The nanobody covers a patch of its target, a SixA phosphatase family protein from Kiloniella laminariae, made of the exposed edge of a β-sheet, the loops around it and parts of nearby helices. The surface mixes prolines and aliphatic side chains with polar and acidic ones. All structures and outcomes here come from computational prediction, and no binding has been tested experimentally.

Target sequence: MKKIFIARHASTRSALRGQEDIDRELTRKGETEAGWLGHHLQAHNDLPALILTSTANRAKETAILAREALMPELPIQTDAQLYLAPAAKIFKILHSLPEDINSVLLVGHNPGLSDFLIKATDQSGLNTETRNRLYRGLSPATLARLTSTAREWKDVLKDNTRLDQLSYPGE

Starting nanobody, which is the first working design: QVQLQESGGGLVQAGGSLRLSCAASGNASSLYIIGWYRQAPGKEREFVAAIIWNGDANYADSVKGRFTISRDNAKNTVYLQMNSLKPEDTAVYYCASISKKYWGQGTQVTVSS

In silico complex, binder last:
Amino acid sequence: MKKIFIARHASTRSALRGQEDIDRELTRKGETEAGWLGHHLQAHNDLPALILTSTANRAKETAILAREALMPELPIQTDAQLYLAPAAKIFKILHSLPEDINSVLLVGHNPGLSDFLIKATDQSGLNTETRNRLYRGLSPATLARLTSTAREWKDVLKDNTRLDQLSYPGE
Amino acid sequence: QVQLQESGGGLVQAGGSLRLSCAASGNASSLYIIGWYRQAPGKEREFVAAIIWNGDANYADSVKGRFTISRDNAKNTVYLQMNSLKPEDTAVYYCASISKKYWGQGTQVTVSS
């Protein structure tokens, strides 16, 4: 049994003059959303063993703030391949996870996250409104909760993976 | 199966340094994330630091800036460099897999004032 938590990075400022996209920072709203993400996971007893994040500042900041609301020992792994990653790259990263863990929070970017969720999960448990929101794309800090019956990470695929819930900050 | 063995503990004066090693053997894929924990007499075991296969590290606030975790993946060994040691750092130090399924036997670190 694997638990997979997928989150889009929180609300982010426009780039400052001369600032690279990868260096853009969260807004104060985004900081609040990242804290909510961690508190939401804690409140539902959804405790990842590892947080994966892209190397973009906005994703790292989201991951760090979420961890503060969860617990300090949660390791955060940065991965440059998650920066603006397409769905295929997200599959590859999940399939490479160690079997010593059975739960992960992945903080990434659209459209790759939305594409991944659509391709990798059974959405039959979602109501029509929620499914339509998924297909329009994840908003900042949206959390998707996935349950997979795969025994090994390399075997995670649509046939054994359910999208249980989408959760939105402020809802 | 996985085996973890700590070494490098000892007696040191406050302000001194020690380097702990955690040698791993067995199923190396289960050692993707290795953590250091410590337990002082009469206290609960507490998190010190963790390192991921790619070198990313995380630290408890009480040791940030003083301790550095590193790893040599070719040797399957994780290190904890402990600088600016304080009497409060006195404990048995353990390395463990992230699942806490596999633990070393521990190494004593004693910091005298």

Residues are numbered sequentially along each chain, not by an antibody scheme. Mutations are always in the binder, and each design is compared with the working design, the best one so far.

The first design combines S30K and Y32F in CDR1. S30 only grazes target D100, while Y32 hydrogen bonds to target Q77 and lies against Q77 and P98. The pair is predicted to be very harmful, and no reliable binding pose emerges. Losing the tyrosine hydroxyl or adding a long lysine could be responsible.

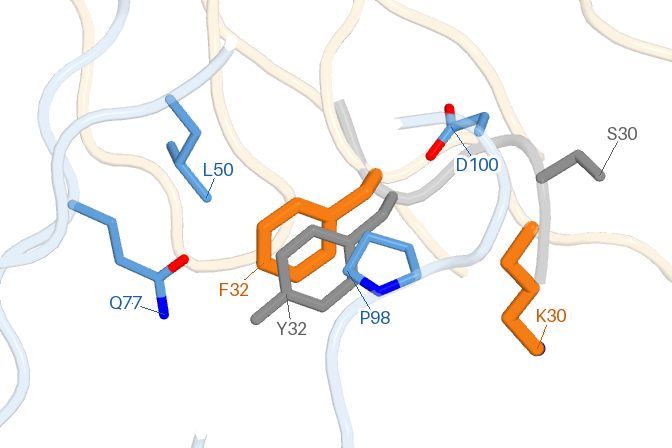
Y32F and S30K near target L50, Q77, P98 and D100, with old side chains gray, new ones orange and target residues blue. Dashes in these pictures mark polar contacts in a single prediction; the text counts only contacts that most of the models share.

Y32A removes the ring that meets target Q77 and P98, and comes with Y102H at a CDR3 position that has no lasting target contact. This design ranks far worse, and its placement is uncertain. The lost aromatic packing is the likelier cause, though Y102H is not tested alone.

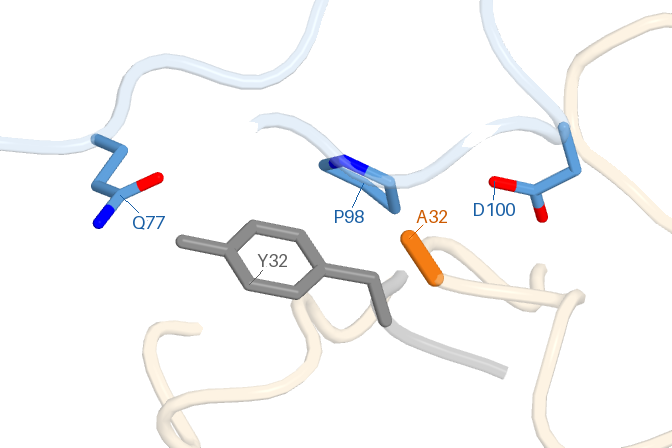
Y32A with target Q77, P98 and D100.

S29Y and I33L both alter CDR1, where S29 brushes target P98 and I33 rests on target L50 and P75. The predicted effect is strongly negative, with no dependable pose. Leucine branches differently from isoleucine and may fit that hydrophobic spot poorly, or tyrosine may be too bulky at 29.

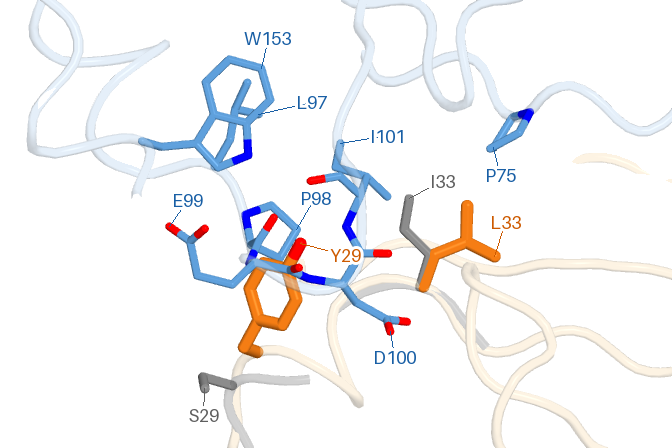
S29Y and I33L overlaid on the working design's pose, near target P75, P98 and D100.

S30R replaces the serine beside target D100, and K100Y replaces the CDR3 lysine that forms a salt bridge with target E73. Together they are expected to hurt badly, and the complex cannot be modelled with confidence. Tyrosine cannot supply the lost charge, a plausible reason, although the arginine may contribute.

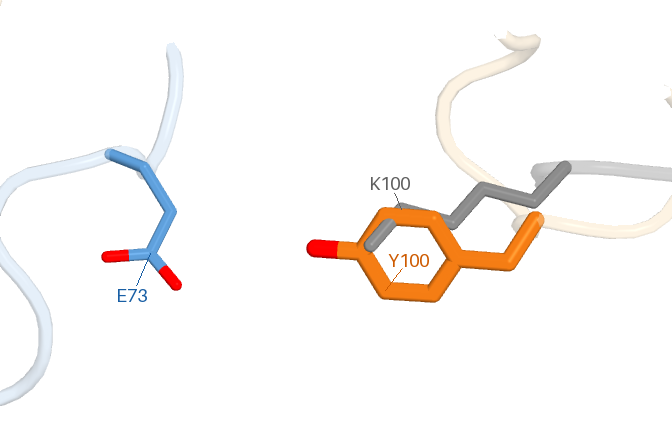
K100Y with target E73.

Next come N58K in CDR2 and S99H in CDR3. N58 hydrogen bonds to target R67 and leans on P75, whereas S99 hardly reaches target D100. The result ranks much worse and lacks a trustworthy pose. A lysine near R67 might be repelled, but the histidine's share is unknown.

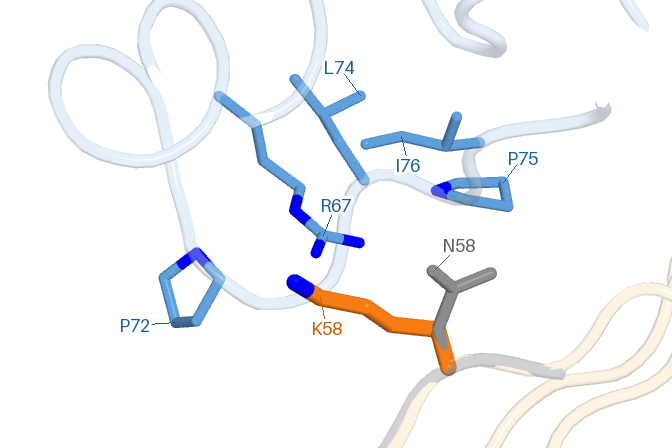
N58K overlaid on the working design's pose, near target R67, P72 and P75.

S29Q and S30A change serines that only skim target P98 and D100, respectively. They are predicted to be very harmful, leaving no convincing pose. Such faint contacts do not explain the result.

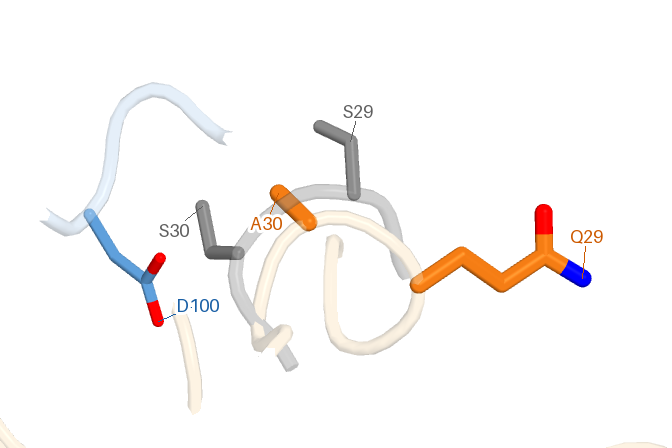
S29Q and S30A with target D100.

S30D alone changes the serine at the fringe of target D100. Its predicted effect is strongly negative, and the binder finds no clear placement. Repulsion between the aspartates is possible. However, designs with lysine, arginine or alanine here, each alongside another mutation, fare similarly, so the serine may instead help shape CDR1.

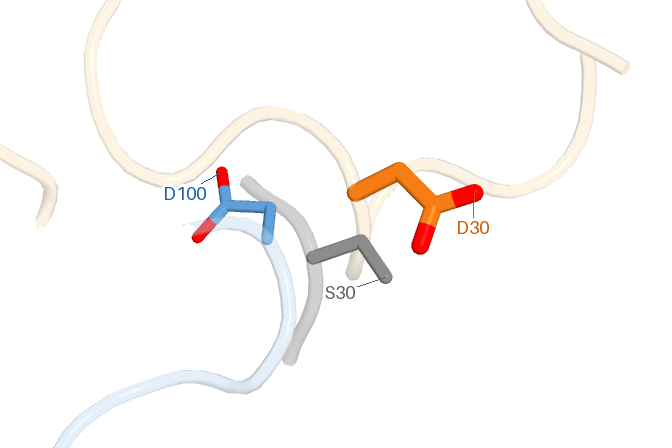
S30D with target D100.

I52T in CDR2 and I98V in CDR3 shrink isoleucines that both press on target P75, with I52 also touching Q77. This design ranks better and becomes the working design. T52 packs against Q77 and hydrogen bonds to it, while Y32 loses its own bond to Q77. V98 only lightly contacts target A49, P75, D100 and I101, and binder W53 now settles on target L50, Q77 and P98. The smaller side chains may let the tryptophan move in, though neither mutation can be credited separately.

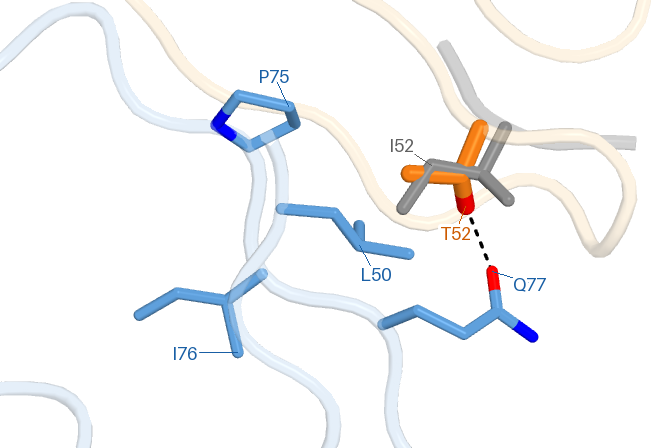
I52T with target L50, P75, I76 and Q77.

D56G removes a CDR2 side chain that lies against target Q77 and hydrogen bonds to both the side chain and backbone of T78. It is paired with S97Y, at a CDR3 serine just within reach of target D100. The combination is expected to hurt substantially. Y97 packs on D100, but G56 merely grazes target I76, and binder N58 leaves P75. Losing the anchor on T78 is a likely cause, with the tyrosine's role unresolved.

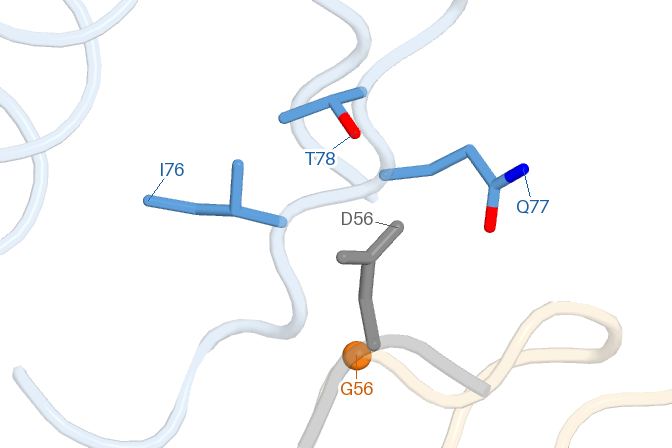
D56G with target I76, Q77 and T78.

D56E lengthens that same aspartate, the partner of target Q77 and T78, by a methylene group. The mutation is predicted to be helpful and joins the working design. E56 keeps the hydrogen bonds to T78 and packs on both Q77 and T78. Binder N58 trades its bond to target R67 for bonds to the backbone of P72 and E73, binder Y32 shifts from target P98 to D100, and binder N54 loses a bond to the T78 backbone. The extra reach seems to preserve the anchor while letting the binder reseat.

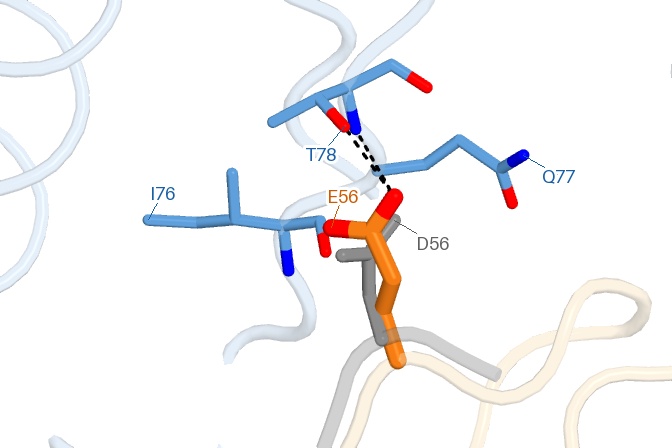
D56E with target I76, Q77 and T78.

T52A trims the threonine that packs on target Q77 and hydrogen bonds to it. The design ranks far worse, with no reliable pose. Isoleucine holds a pose here in the starting design without that bond, so alanine probably lacks the necessary bulk as well as the hydroxyl.

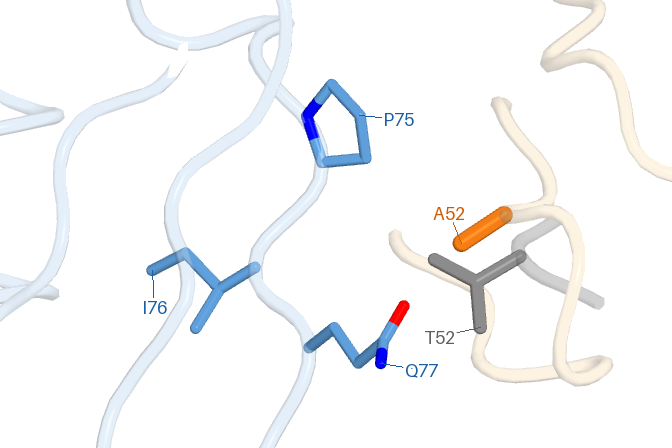
T52A with target P75, I76 and Q77.

N58K is now tried alone, replacing an asparagine that bonds to the backbone of target P72 and E73. It is predicted to be very harmful, and the binder's position becomes uncertain. A long, charged side chain probably cannot reproduce the compact amide's fit against this loop.

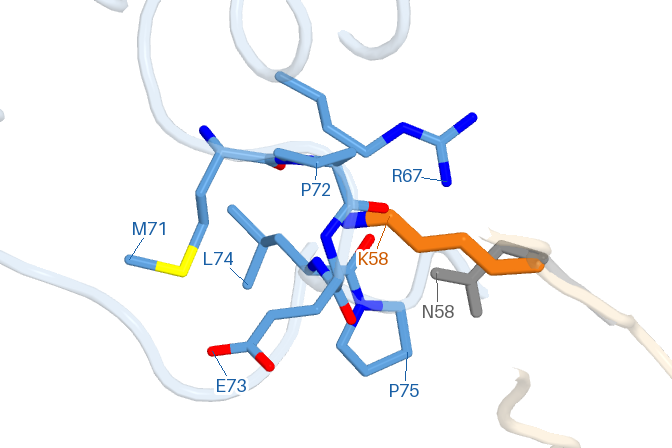
N58K overlaid on the working design's pose, near target R67, P72, E73 and L74.

N58Q extends the amide that meets the target's P72 and E73 backbone, while K100N replaces the lysine paired with E73. The predicted effect is again strongly negative, with no credible pose. Both mutations disturb the hold on the same loop, so either a misplaced amide or the missing salt bridge could account for it.

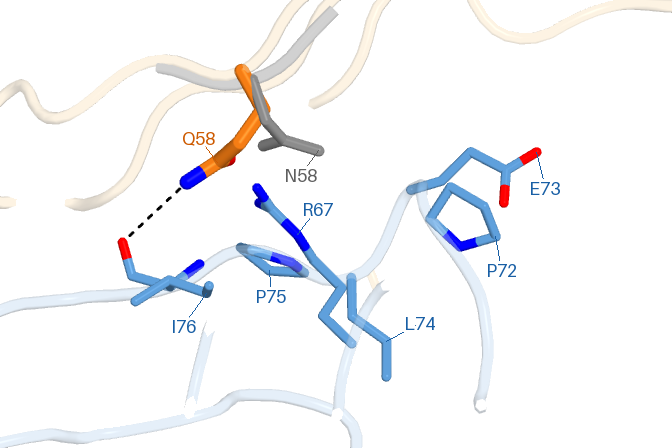
N58Q with target R67, P72, E73 and L74.

V98H changes a valine that, in the working design, sits on target P75 and hydrogen bonds through its backbone to target D100. The mutation is expected to hurt considerably. H98 bonds to the backbone of target A49 and packs on A49, P75 and I101. However, binder residues 98 and 99 lose their hydrogen bonds to D100, and binder I33 leaves target L50. The larger ring appears to push CDR3 out of place, at a cost its new contacts do not repay.

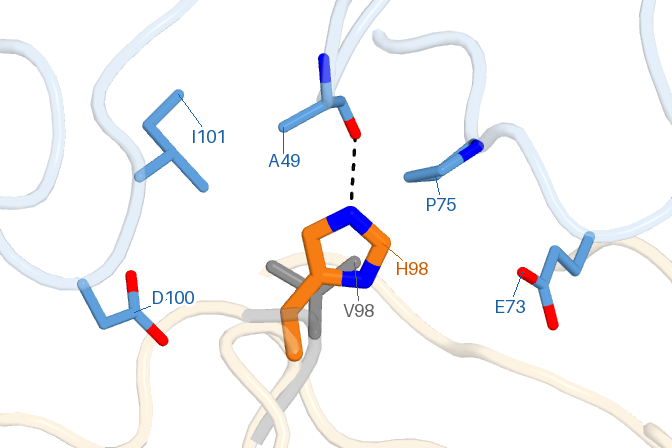
V98H with target A49, P75, D100 and I101.

N58S shortens the residue bonded to the target's P72 and E73 backbone, and V98I restores isoleucine in place of the valine touching P75 and D100. This design ranks much worse. S58 makes only glancing contact with the loop. I98 still packs on P75, but the hydrogen bonds from binder 98 and 99 to D100 disappear, and binder Y32 slips back to target P98. Serine may be too short and isoleucine too large, though their effects cannot be separated.

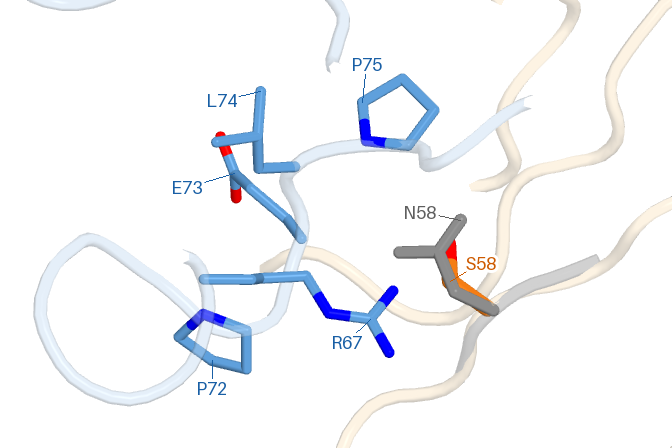
N58S with target R67, P72, E73, L74 and P75.

L31M alters a CDR1 leucine that skims target P98, and N54R replaces a CDR2 asparagine resting on target Q77. The pair is expected to help, and both mutations enter the working design. R54 keeps the Q77 packing and adds a salt bridge to target D79, while M31 just brushes target S96 and P98. The new charge pair is the more plausible source of the gain, but neither mutation is tested alone.

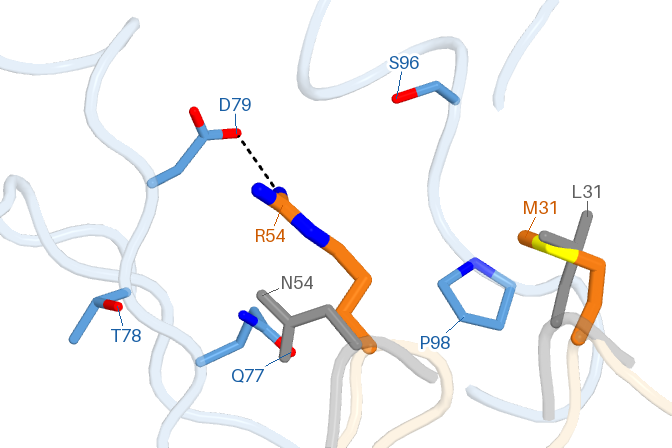
N54R and L31M with target Q77, D79, S96 and P98.

Y32W enlarges the ring that packs on target D100. It ranks worse and is not kept. W32 still lies against D100, but binder S97 loses its hydrogen bond to that residue, suggesting that the indole disturbs its CDR3 neighbor.

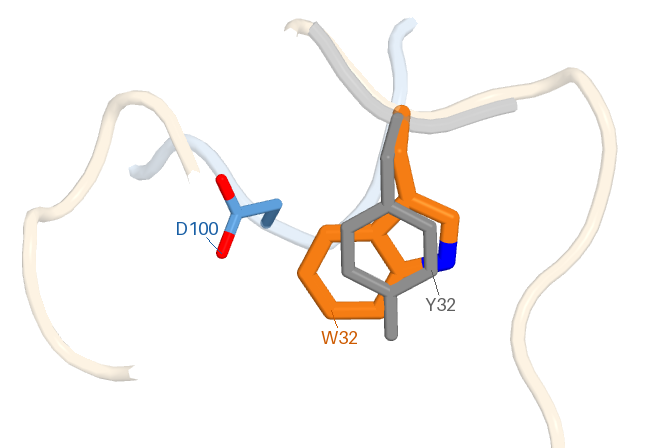
Y32W with target D100.

The best design overall carries L31M, I52T, N54R, D56E and I98V. It ranks far better than the start, and its interface is predicted with confidence.

Final sequence: QVQLQESGGGLVQAGGSLRLSCAASGNASSMYIIGWYRQAPGKEREFVAAITWRGEANYADSVKGRFTISRDNAKNTVYLQMNSLKPEDTAVYYCASVSKKYWGQGTQVTVSS

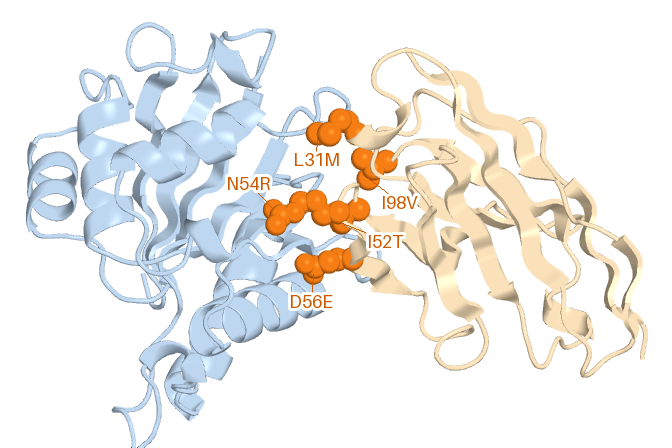
The final complex, with the target pale blue, the binder pale orange and side chains that differ from the start as orange spheres.

Against this target, the predictions favor a CDR2 that grips the stretch from Q77 to D79. That means a small, branched hydrogen-bonding residue at binder 52, glutamate at 56 for target Q77 and T78, and probably arginine at 54 for target D79. Binder W53 and I33 supply hydrophobic packing over target L50, P75 and P98. The target loop from P72 to L74 is best met by binder N58 bonding to its backbone, with K100 and framework F47 at E73. Target D100 is held by binder Y32, small polar serines at 97 and 99, and the backbone of a compact valine at 98, whose side chain covers P75.

The predictions argue against extra bulk at binder 32 or 98, stripping the side chain at 52 or 56, and replacing N58. They also advise caution with binder K100, changed only alongside other mutations, and with S30, which appears sensitive despite making so little contact.